The starting design was a nanobody against a probable molybdenum cofactor guanylyltransferase from Chloroflexota. All structures and binding predictions described here came from computation, not experiment.

Target sequence: MLSVAVQAGGQSTRMGENKALKPFLGNPLIQRVVTRLAPIADEILVTTNQPADFAFLGLPLFPDLKPGRGPLGGLYTALVSAQNPVVAVVACDMPFVNAELLEAAASLLVTEEADVVIAKTPEGFEPLHAVYRREACIQAIEAAIAQDQWRMVSWFPAVNVRVLTLDEVDRYDPARLAFWNVNTPEDFTEAEQRARLSE

Starting nanobody: QVQLQESGGGLEQPGGSLRLSCATSGVIISDYSTGWYRQAPGKQRELVATFSISGITGYADFVEGRFTISRDNAKNTVYLQMNGLRPEDTAVYYCHALRFNRREKRLEEYWGQGTQVTVSS

This is the structural model for those sequences.
Amino acid sequence: MLSVAVQAGGQSTRMGENKALKPFLGNPLIQRVVTRLAPIADEILVTTNQPADFAFLGLPLFPDLKPGRGPLGGLYTALVSAQNPVVAVVACDMPFVNAELLEAAASLLVTEEADVVIAKTPEGFEPLHAVYRREACIQAIEAAIAQDQWRMVSWFPAVNVRVLTLDEVDRYDPARLAFWNVNTPEDFTEAEQRARLSE
Amino acid sequence: QVQLQESGGGLEQPGGSLRLSCATSGVIISDYSTGWYRQAPGKQRELVATFSISGITGYADFVEGRFTISRDNAKNTVYLQMNGLRPEDTAVYYCHALRFNRREKRLEEYWGQGTQVTVSS
């Protein structure tokens, strides 16, 4: 049983919320993300501090449970609000979010008894395209927050993290498009062109 | 099977009013997040108003308090009351319904055929 949580912004910028609503191939970007993840989800939820902006999705909406914690607060809210023991957490600005990669990550989490299954690229970890064991991760994040540690992956030493190799990622995402966050109008234009050519 | 049928569009003067209706069949409309989109010539389709499954309403910034969405579950109908109409509101208005179907593991989406709203300049 897999929950999918989509993060629709945090405390840091309303522009992140506006990006999620910007059209991508004719639909709001966040709707594209939800559509791509629906086939693997037994539950889908959205974290947002602007629930009226996302009500059109018809999905459960959860505001930050610990305001002022940045992206880690959003991750915490996603894990607490999800109802299943395994949770995929994704950003709302990834038009090429990869359901098959997340499903494979969820399988590895169970079979290898990991608490986090996450890719690490040369640019770093991808915590907003990753799978989490709900209970263990909540406890570790609460401990990190109690020690005033806010960095998104600061709590990883407290849990069993299974890092996907680039070869494992490439099996599902050979162009490595999954981790592409679109931010600028130029990003949207380029990403839409790639989607039209490949879809 | 599933049909969303808009009505109530037409020609109006600036400052005037129209009420759009979306009669639905083949679904129970209260199981869906419903709403209205619009598309002017040469522009992308944009969200105007939404009425969520739980009754939360949302409006685009350009509405500026002039439009009101409502839902009548007994009539299986969604409405958009449009007041203070402006020439820039000229567009085709589409009824929309959306929900996550857990059994089929897909986002279920339905559109109406659209109704034209024209506000003279």
């Amino acid at each position: 049983m897999l929950s999918v949580a989509v993060q629709a912004g945090g405390q840091s910028t309303r522009m992140g919320e506006n990006k999620a609503l910007k059209p991508f191939l004719g639909n709001p970007l966040i709707q594209r993300v939800v559509t791509r993840l629906a086939p693997i989800a037994d539950e889908i939820l959205v974290t947002t501090n602007q629930p009226a902006d996302f009500a059109f999705l018809g999905l459960p909406l959860f505001p930050d449970l610990k305001p002022g914690r940045g992206p880690l607060g959003g991750l915490y809210t996603a894990l607490v609000s999800a109802q299943n023991p395994v949770v995929a957490v994704v950003a709302c600005d990834m038009p090429f979010v990869n359901a098959e990669l997340l499903e494979a990550a969820a399988s590895l989490l169970v079979t290898e008894e990991a608490d986090v299954v996450i890719a690490k690229t040369p640019e770093g970890f991808e915590p907003l395209h990753a799978v989490y064991r709900r209970e263990a991760c909540i406890q570790a994040i609460e401990a990190a927050i109690a020690q005033d540690q806010w960095r998104m992956v600061s709590w990883f030493p407290a849990v069993n993290v299974r890092v996907l190799t680039l070869d494992e990622v490439d099996r599902y995402d050979p162009a490595r498009l999954a981790f592409w966050n679109v931010n600028t109008p130029e990003d949207f234009t380029e990403a839409e062109q790639r989607a039209r050519l490949s879809e | 099977q599933v049909q969303l049928q808009e009505s109530g569009g037409g020609l109006e003067q600036p400052g005037g009013s129209l009420r759009l209706s979306c009669a639905t069949s083949g679904v129970i409309i209260s199981d869906y997040s419903t709403g209205w989109y619009r598309q002017a010539p040469g522009k992308q389709r944009e969200l105007v108003a939404t009425f969520s499954i739980s009754g939360i309403t949302g409006y685009a910034d350009f509405v500026e308090g002039r439009f009101t969405i409502s839902r009548d579950n007994a009539k299986n109908t969604v409405y958009l009351q449009m007041n203070g109409l402006r020439p820039e509101d000229t567009a085709v208005y589409y009824c929309h319904a959306l929900r996550f179907n857990r059994r089929e593991k897909r986002l279920e989406e339905y559109w109406g055929q659209g109704t034209q709203v024209t506000v003279s300049s």

Residues are numbered sequentially along each chain, without an antibody scheme. The nanobody sat against two target helices and their adjoining loops. Its S33 (CDR1) hydrogen-bonded to the backbone of target A55 and F56, while T50, S52, I53 and I56 (CDR2) covered target A55, F56 and G58. In CDR3, L98 and F100 made hydrophobic contacts, K105 formed a salt bridge with target D42, L107 met target V34, and E109 hydrogen-bonded to target Q31. Framework residues Q44 and L47 touched target P23 and F56, respectively.

Each candidate was compared with its parent sequence, the best design up to that point.

## Candidate 1: S33Y/R106L

S33Y/R106L sharply decreased predicted affinity. Binder S33 had rested against target F56 and hydrogen-bonded to the backbone there, whereas R106 in CDR3 only grazed target A38. The candidate could not be placed with confidence. Tyrosine may have been too large so near the target backbone, but the two substitutions could not be separated.

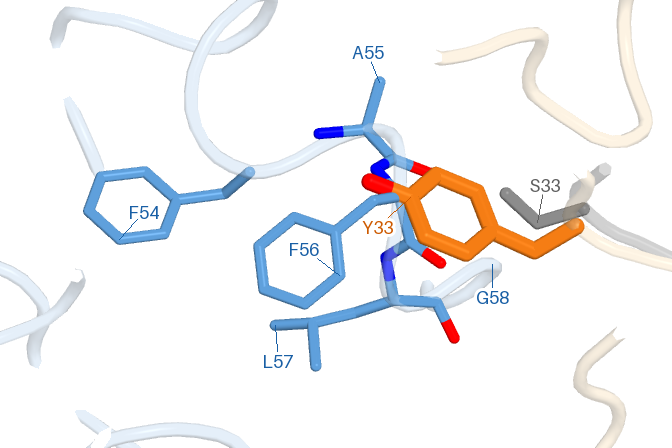
S33Y overlaid on the parent's pose near target A55, F56 and G58, with the old side chain gray, the new one orange and target residues blue. Each close-up shows one of several predicted models, with close polar atoms joined by dashes; some don't hold up in repeat predictions, and the text doesn't count them.

## Candidate 2: R99S

R99S ranked better and became the parent sequence. Neither arginine nor serine at this CDR3 position made a stable target contact, so the contacts did not explain the gain. An indirect effect on the loop, between L98 and F100, was one possibility.

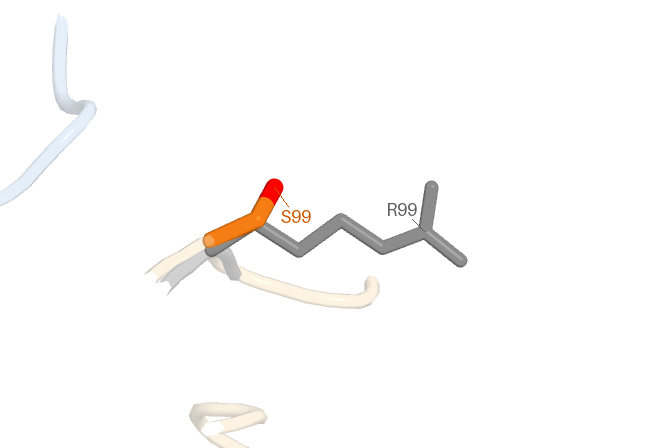
R99S, with no target residue near enough to be drawn.

## Candidate 3: F100W

F100W was a poorer predicted binder. The CDR3 phenylalanine had nestled among target A38, A41, I44 and L59. Tryptophan kept I44 and L59 and reached E43, but left both alanines. The framework gained contacts around target L25, G26 and P28, while CDR2 lost one each to target A55 and G58, suggesting that the larger ring tilted the nanobody.

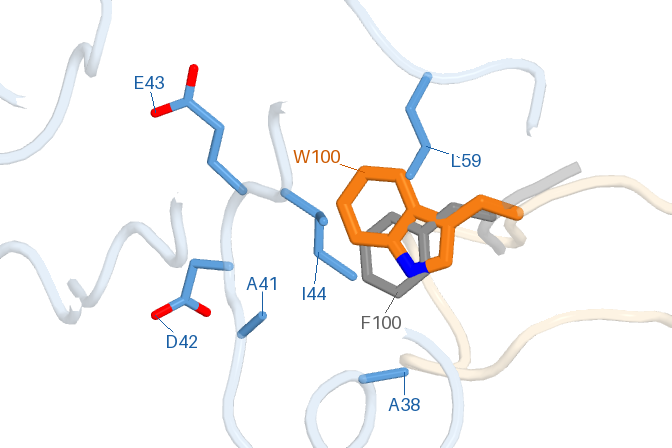
F100W among target A38, A41, E43, I44 and L59.

## Candidate 4: L98F

L98F was predicted to impair binding severely. Leucine in CDR3 had lain against target F56 and L57, and with phenylalanine no reliable pose emerged. Both side chains are hydrophobic, so size or shape was the likely problem.

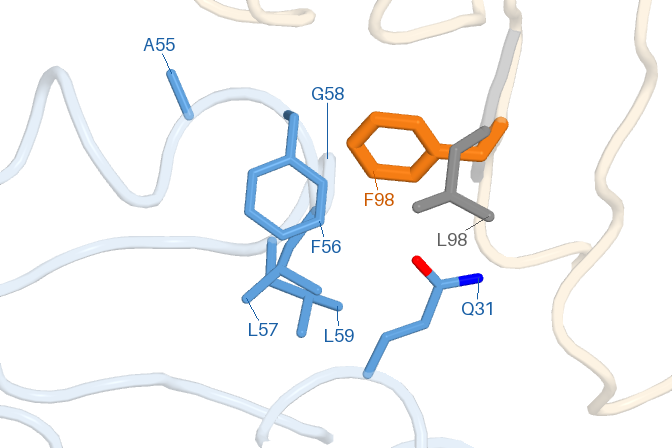
L98F superimposed on the parent's pose beside target Q31, F56 and L57.

## Candidate 5: S33Q

S33Q ranked far worse, and its placement was uncertain. Glutamine can donate hydrogen bonds, but its longer side chain probably could not fit where serine had bonded to the backbone of target A55 and F56.

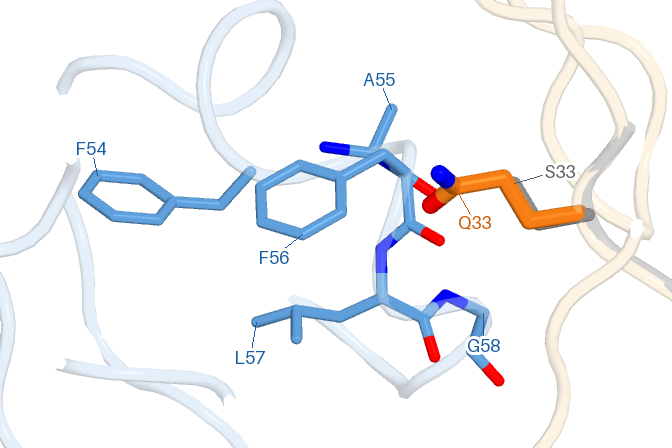
S33Q laid onto the parent's pose near target A55, F56 and G58.

## Candidate 6: R102L

R102L was predicted to be strongly deleterious. In the parent, this CDR3 arginine hydrogen-bonded to the backbone of target D42; leucine instead leaned on the strand residues E43 and I44. The framework picked up contacts with target G26, P28 and E192, but binder S33 and T50 lost their hold on target A55, and I53 left target G58. Nonpolar contact apparently could not replace the polar anchor.

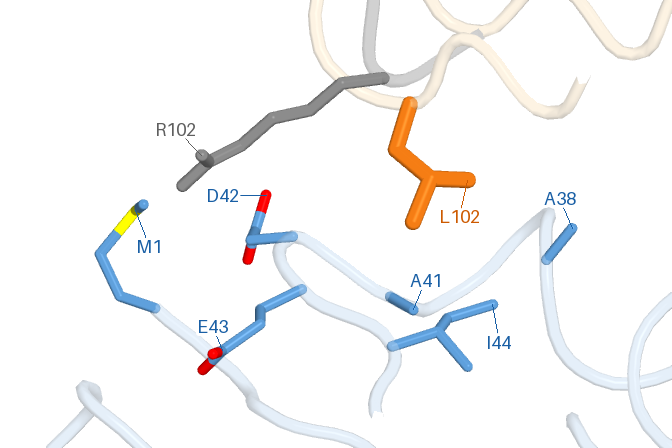
R102L beside target D42, E43 and I44.

## Candidate 7: F100I

With F100I, predicted affinity fell steeply. The nanobody took a different pose, with isoleucine against target L177 and W180, instead of A38, A41, I44 and L59. A smaller, branched side chain presumably filled the original hollow less well than a flat ring.

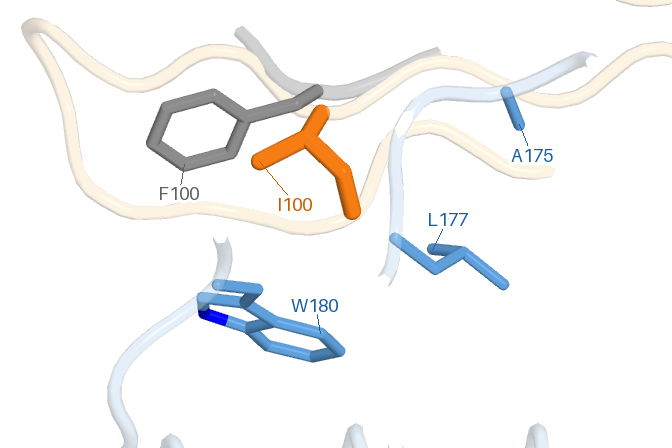
F100I near target L177 and W180, with the parent laid onto the new pose.

## Candidate 8: L98W

L98W was a much poorer predicted binder. No dependable model of the complex remained to show what replaced leucine's contacts with target F56 and L57. Together with L98F, this suggested too little room for an aromatic ring.

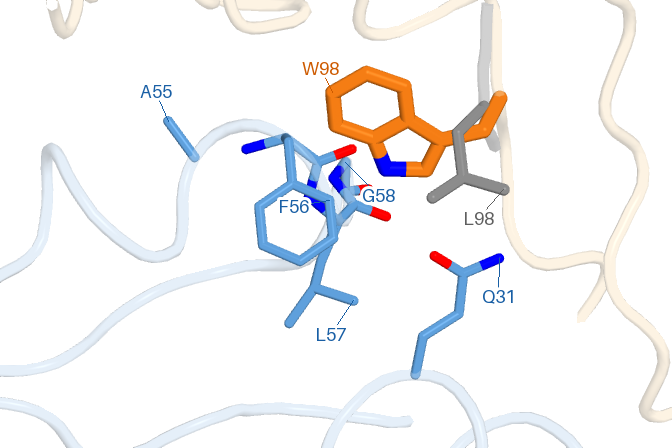
L98W overlaid on the parent's pose next to target Q31, F56 and L57.

## Candidate 9: K105M

K105M ranked much worse and gave no convincing pose. The CDR3 lysine had run along target P39 and A41 and ended in a salt bridge with D42. Methionine offers a similar flexible chain without the charge, so the ion pair was probably what mattered.

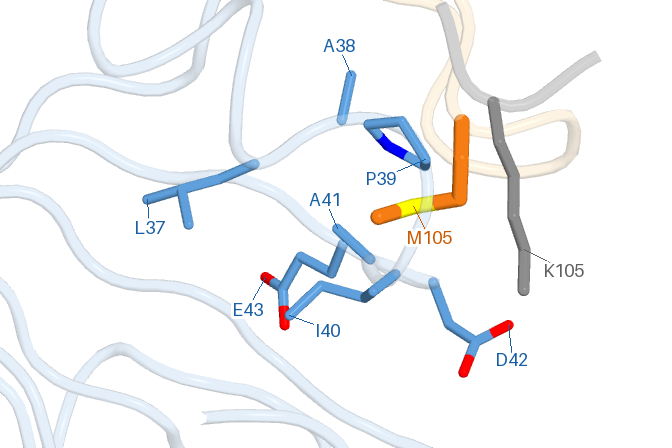
K105M placed on the parent's pose near target P39, A41 and D42.

## Candidate 10: I53K/L107V

I53K/L107V was predicted to impair binding greatly. Binder I53 had touched target G58, and L107 had covered the helix residues V34 and T35. In the altered pose, valine met target W180 and E190, and lysine lay near the like-charged target R176. Either the added charge or the shorter hydrophobic side chain could have disfavored the original site.

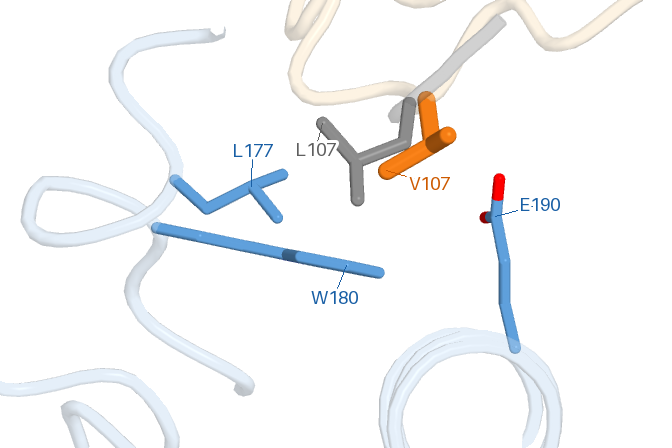
L107V near target L177, W180 and E190, with the parent superimposed on the new pose.

## Candidate 11: T57I

T57I increased predicted affinity and was carried forward alongside R99S. Threonine and isoleucine at this CDR2 position both only brushed target A52. Both are beta-branched, with isoleucine the more hydrophobic, but no change in contacts accounted for the improvement.

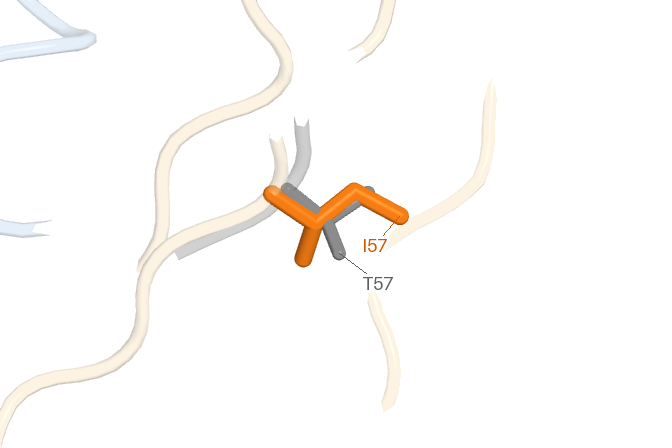
T57I, with no target residue within drawing range.

## Candidate 12: S33W

S33W was predicted to be highly deleterious. The model could not settle on a pose. A bulky indole likely had no space where the small serine hydroxyl had reached the backbone of target A55 and F56.

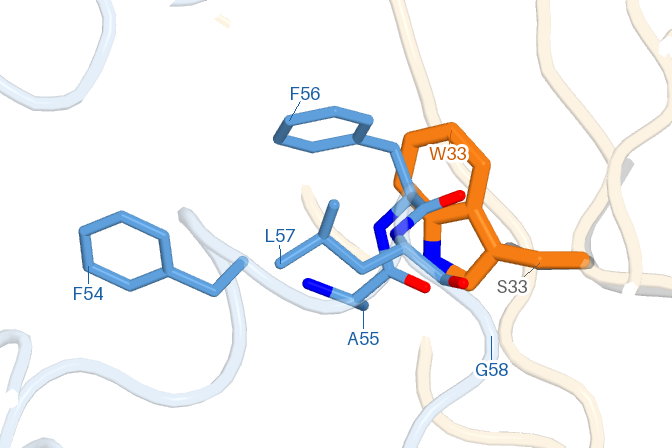
S33W superimposed on the parent's pose by target A55, F56 and G58.

## Candidate 13: S33R

Predicted affinity dropped markedly with S33R, again without a trustworthy pose. Aromatic, neutral polar and charged replacements had now all fared badly at the spot facing target A55 and F56. Each was larger than serine, which pointed to crowding as the shared cause.

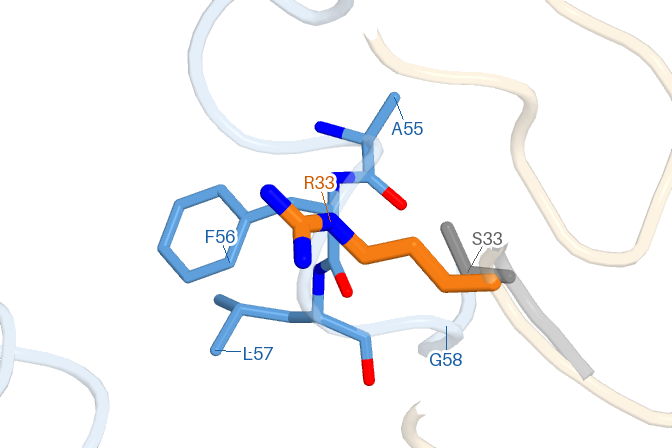
S33R laid onto the parent's pose beside target A55, F56 and G58.

## Candidate 14: L98F/R106Y

L98F/R106Y ranked far below its parent and could not be positioned reliably. Binder L98 had contacted target F56 and L57, while R106 had only skimmed target A38. L98F alone had already caused a similar drop, so the result said little about R106Y except that it offered no rescue.

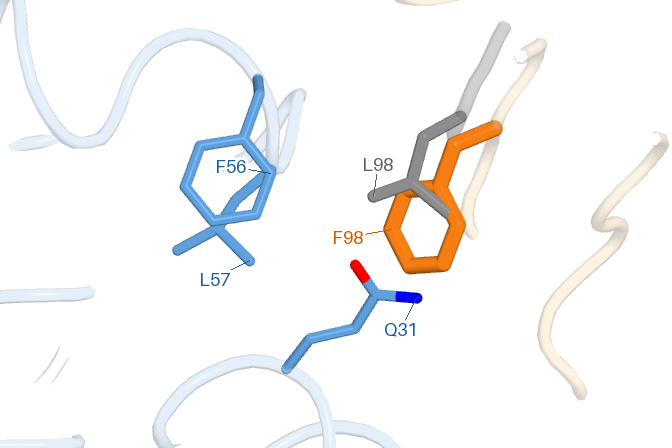
L98F with target Q31, F56 and L57.

## Candidate 15: S52T/L107A

S52T/L107A was a far poorer predicted binder. Binder S52 had touched target A55, and L107 target V34 and T35. In a different pose, threonine met target V80, while alanine lay against target L59 and P60 and made a main-chain hydrogen bond with target G58. Lost hydrophobic bulk at 107 was a plausible cause, though the extra methyl at 52 could also have contributed.

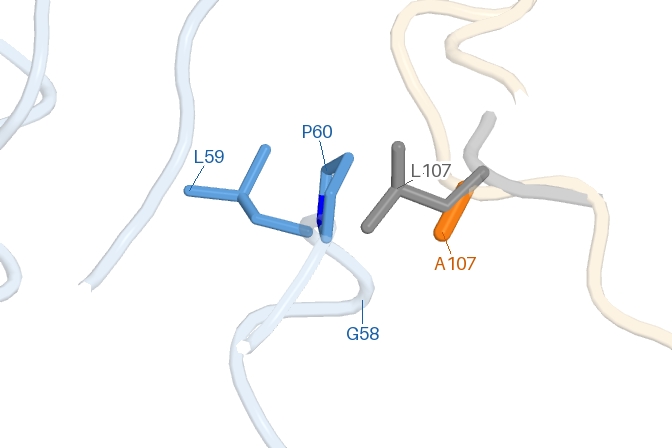
L107A beside target G58, L59 and P60, with the parent overlaid on the new pose.

## Candidate 16: L107Q

L107Q greatly decreased predicted affinity, leaving the pose unresolved. Glutamine is close to leucine in size, but its amide is poorly suited to the nonpolar surface of target V34 and the methyl of T35. Unlike the paired substitutions, this isolated position 107 and supported a need for hydrophobic contact there.

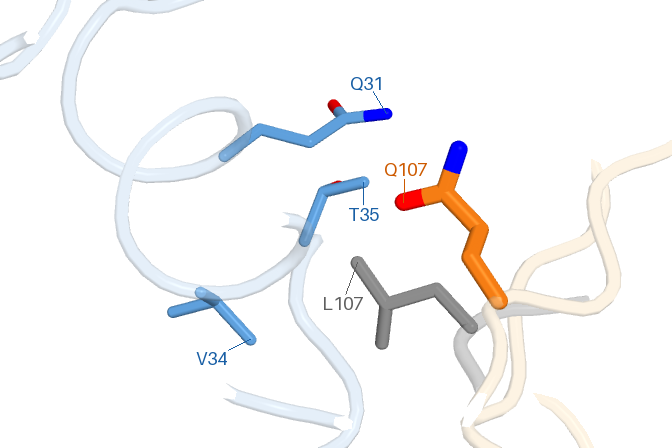
L107Q placed on the parent's pose near target Q31, V34 and T35.

## Candidate 17: I53P/G58A

I53P/G58A was predicted to improve binding, and both CDR2 substitutions joined the parent sequence. Proline kept isoleucine's contact with target G58. Binder G58 had scarcely reached target A52, whereas alanine sat against it. Binder S33 gained a hydrogen bond to the backbone of target G58, while Q44, L47 and L107 lost contact with target P23, F56 and T35, respectively. A stiffer loop or the added methyl may have helped, but neither substitution was tested alone.

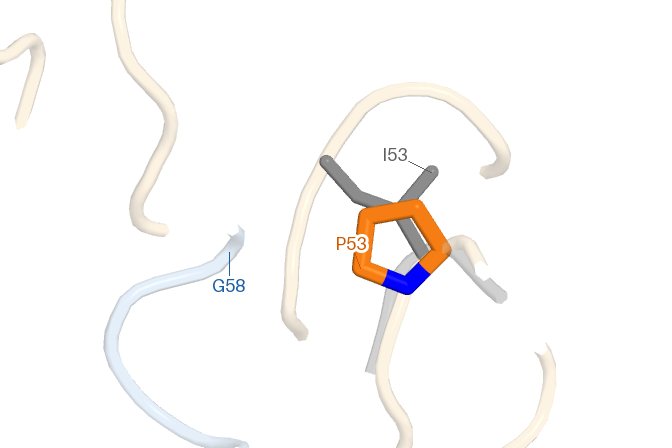
I53P next to target G58.

## Candidate 18: P53F

P53F was predicted to be neutral, so proline was retained. Phenylalanine extended the contact from target G58 to L59 and P60, but binder R102 no longer lay closely against target D42. The position evidently had room for a ring, though the extra contact brought no net benefit.

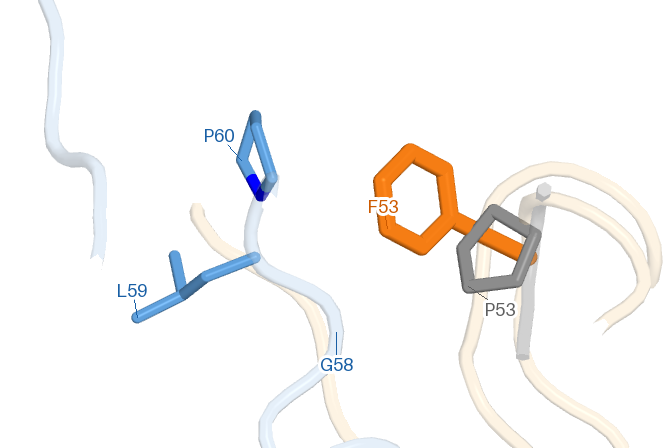
P53F alongside target G58, L59 and P60.

## The final design and what the predictions favored

The best design was candidate 17, carrying I53P/T57I/G58A/R99S. It ranked far better than the starting nanobody, and its interface was predicted with confidence.

Final sequence: QVQLQESGGGLEQPGGSLRLSCATSGVIISDYSTGWYRQAPGKQRELVATFSPSGIIAYADFVEGRFTISRDNAKNTVYLQMNGLRPEDTAVYYCHALSFNRREKRLEEYWGQGTQVTVSS

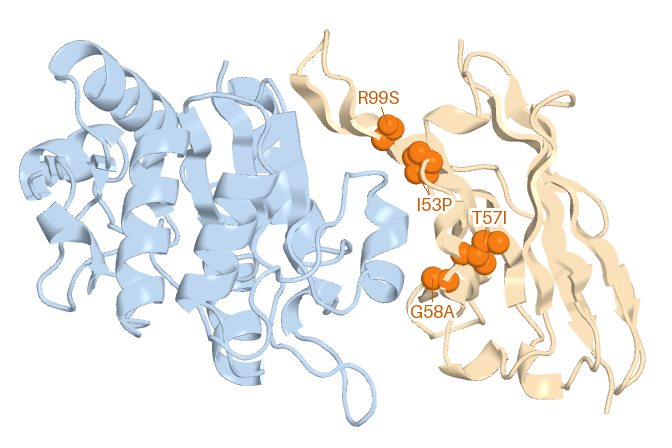
The final complex, with the target pale blue, the nanobody pale orange and the side chains that differ from the start as orange spheres.

The predictions favored a close fit around target A55, F56 and L57. That meant a small serine at binder position 33, bonding to the backbone of target A55 and G58, and leucine at 98, with T50, S52 and I56 covering target A55. Phenylalanine at binder position 100 suited the hollow by target A38, A41 and I44, and leucine at 107 suited target V34. Target D42 called for polar, positively charged partners: binder K105 for its side chain and R102 for its backbone. Binder E109 kept its hydrogen bond to target Q31 but was never varied.

The predicted gains came from outside these anchors, with serine at 99, isoleucine at 57, and proline at 53 together with alanine at 58. The predictions argued against larger residues at 33, aromatics at 98, tryptophan or isoleucine at 100, a polar residue at 107, and hydrophobic replacements for R102 or K105.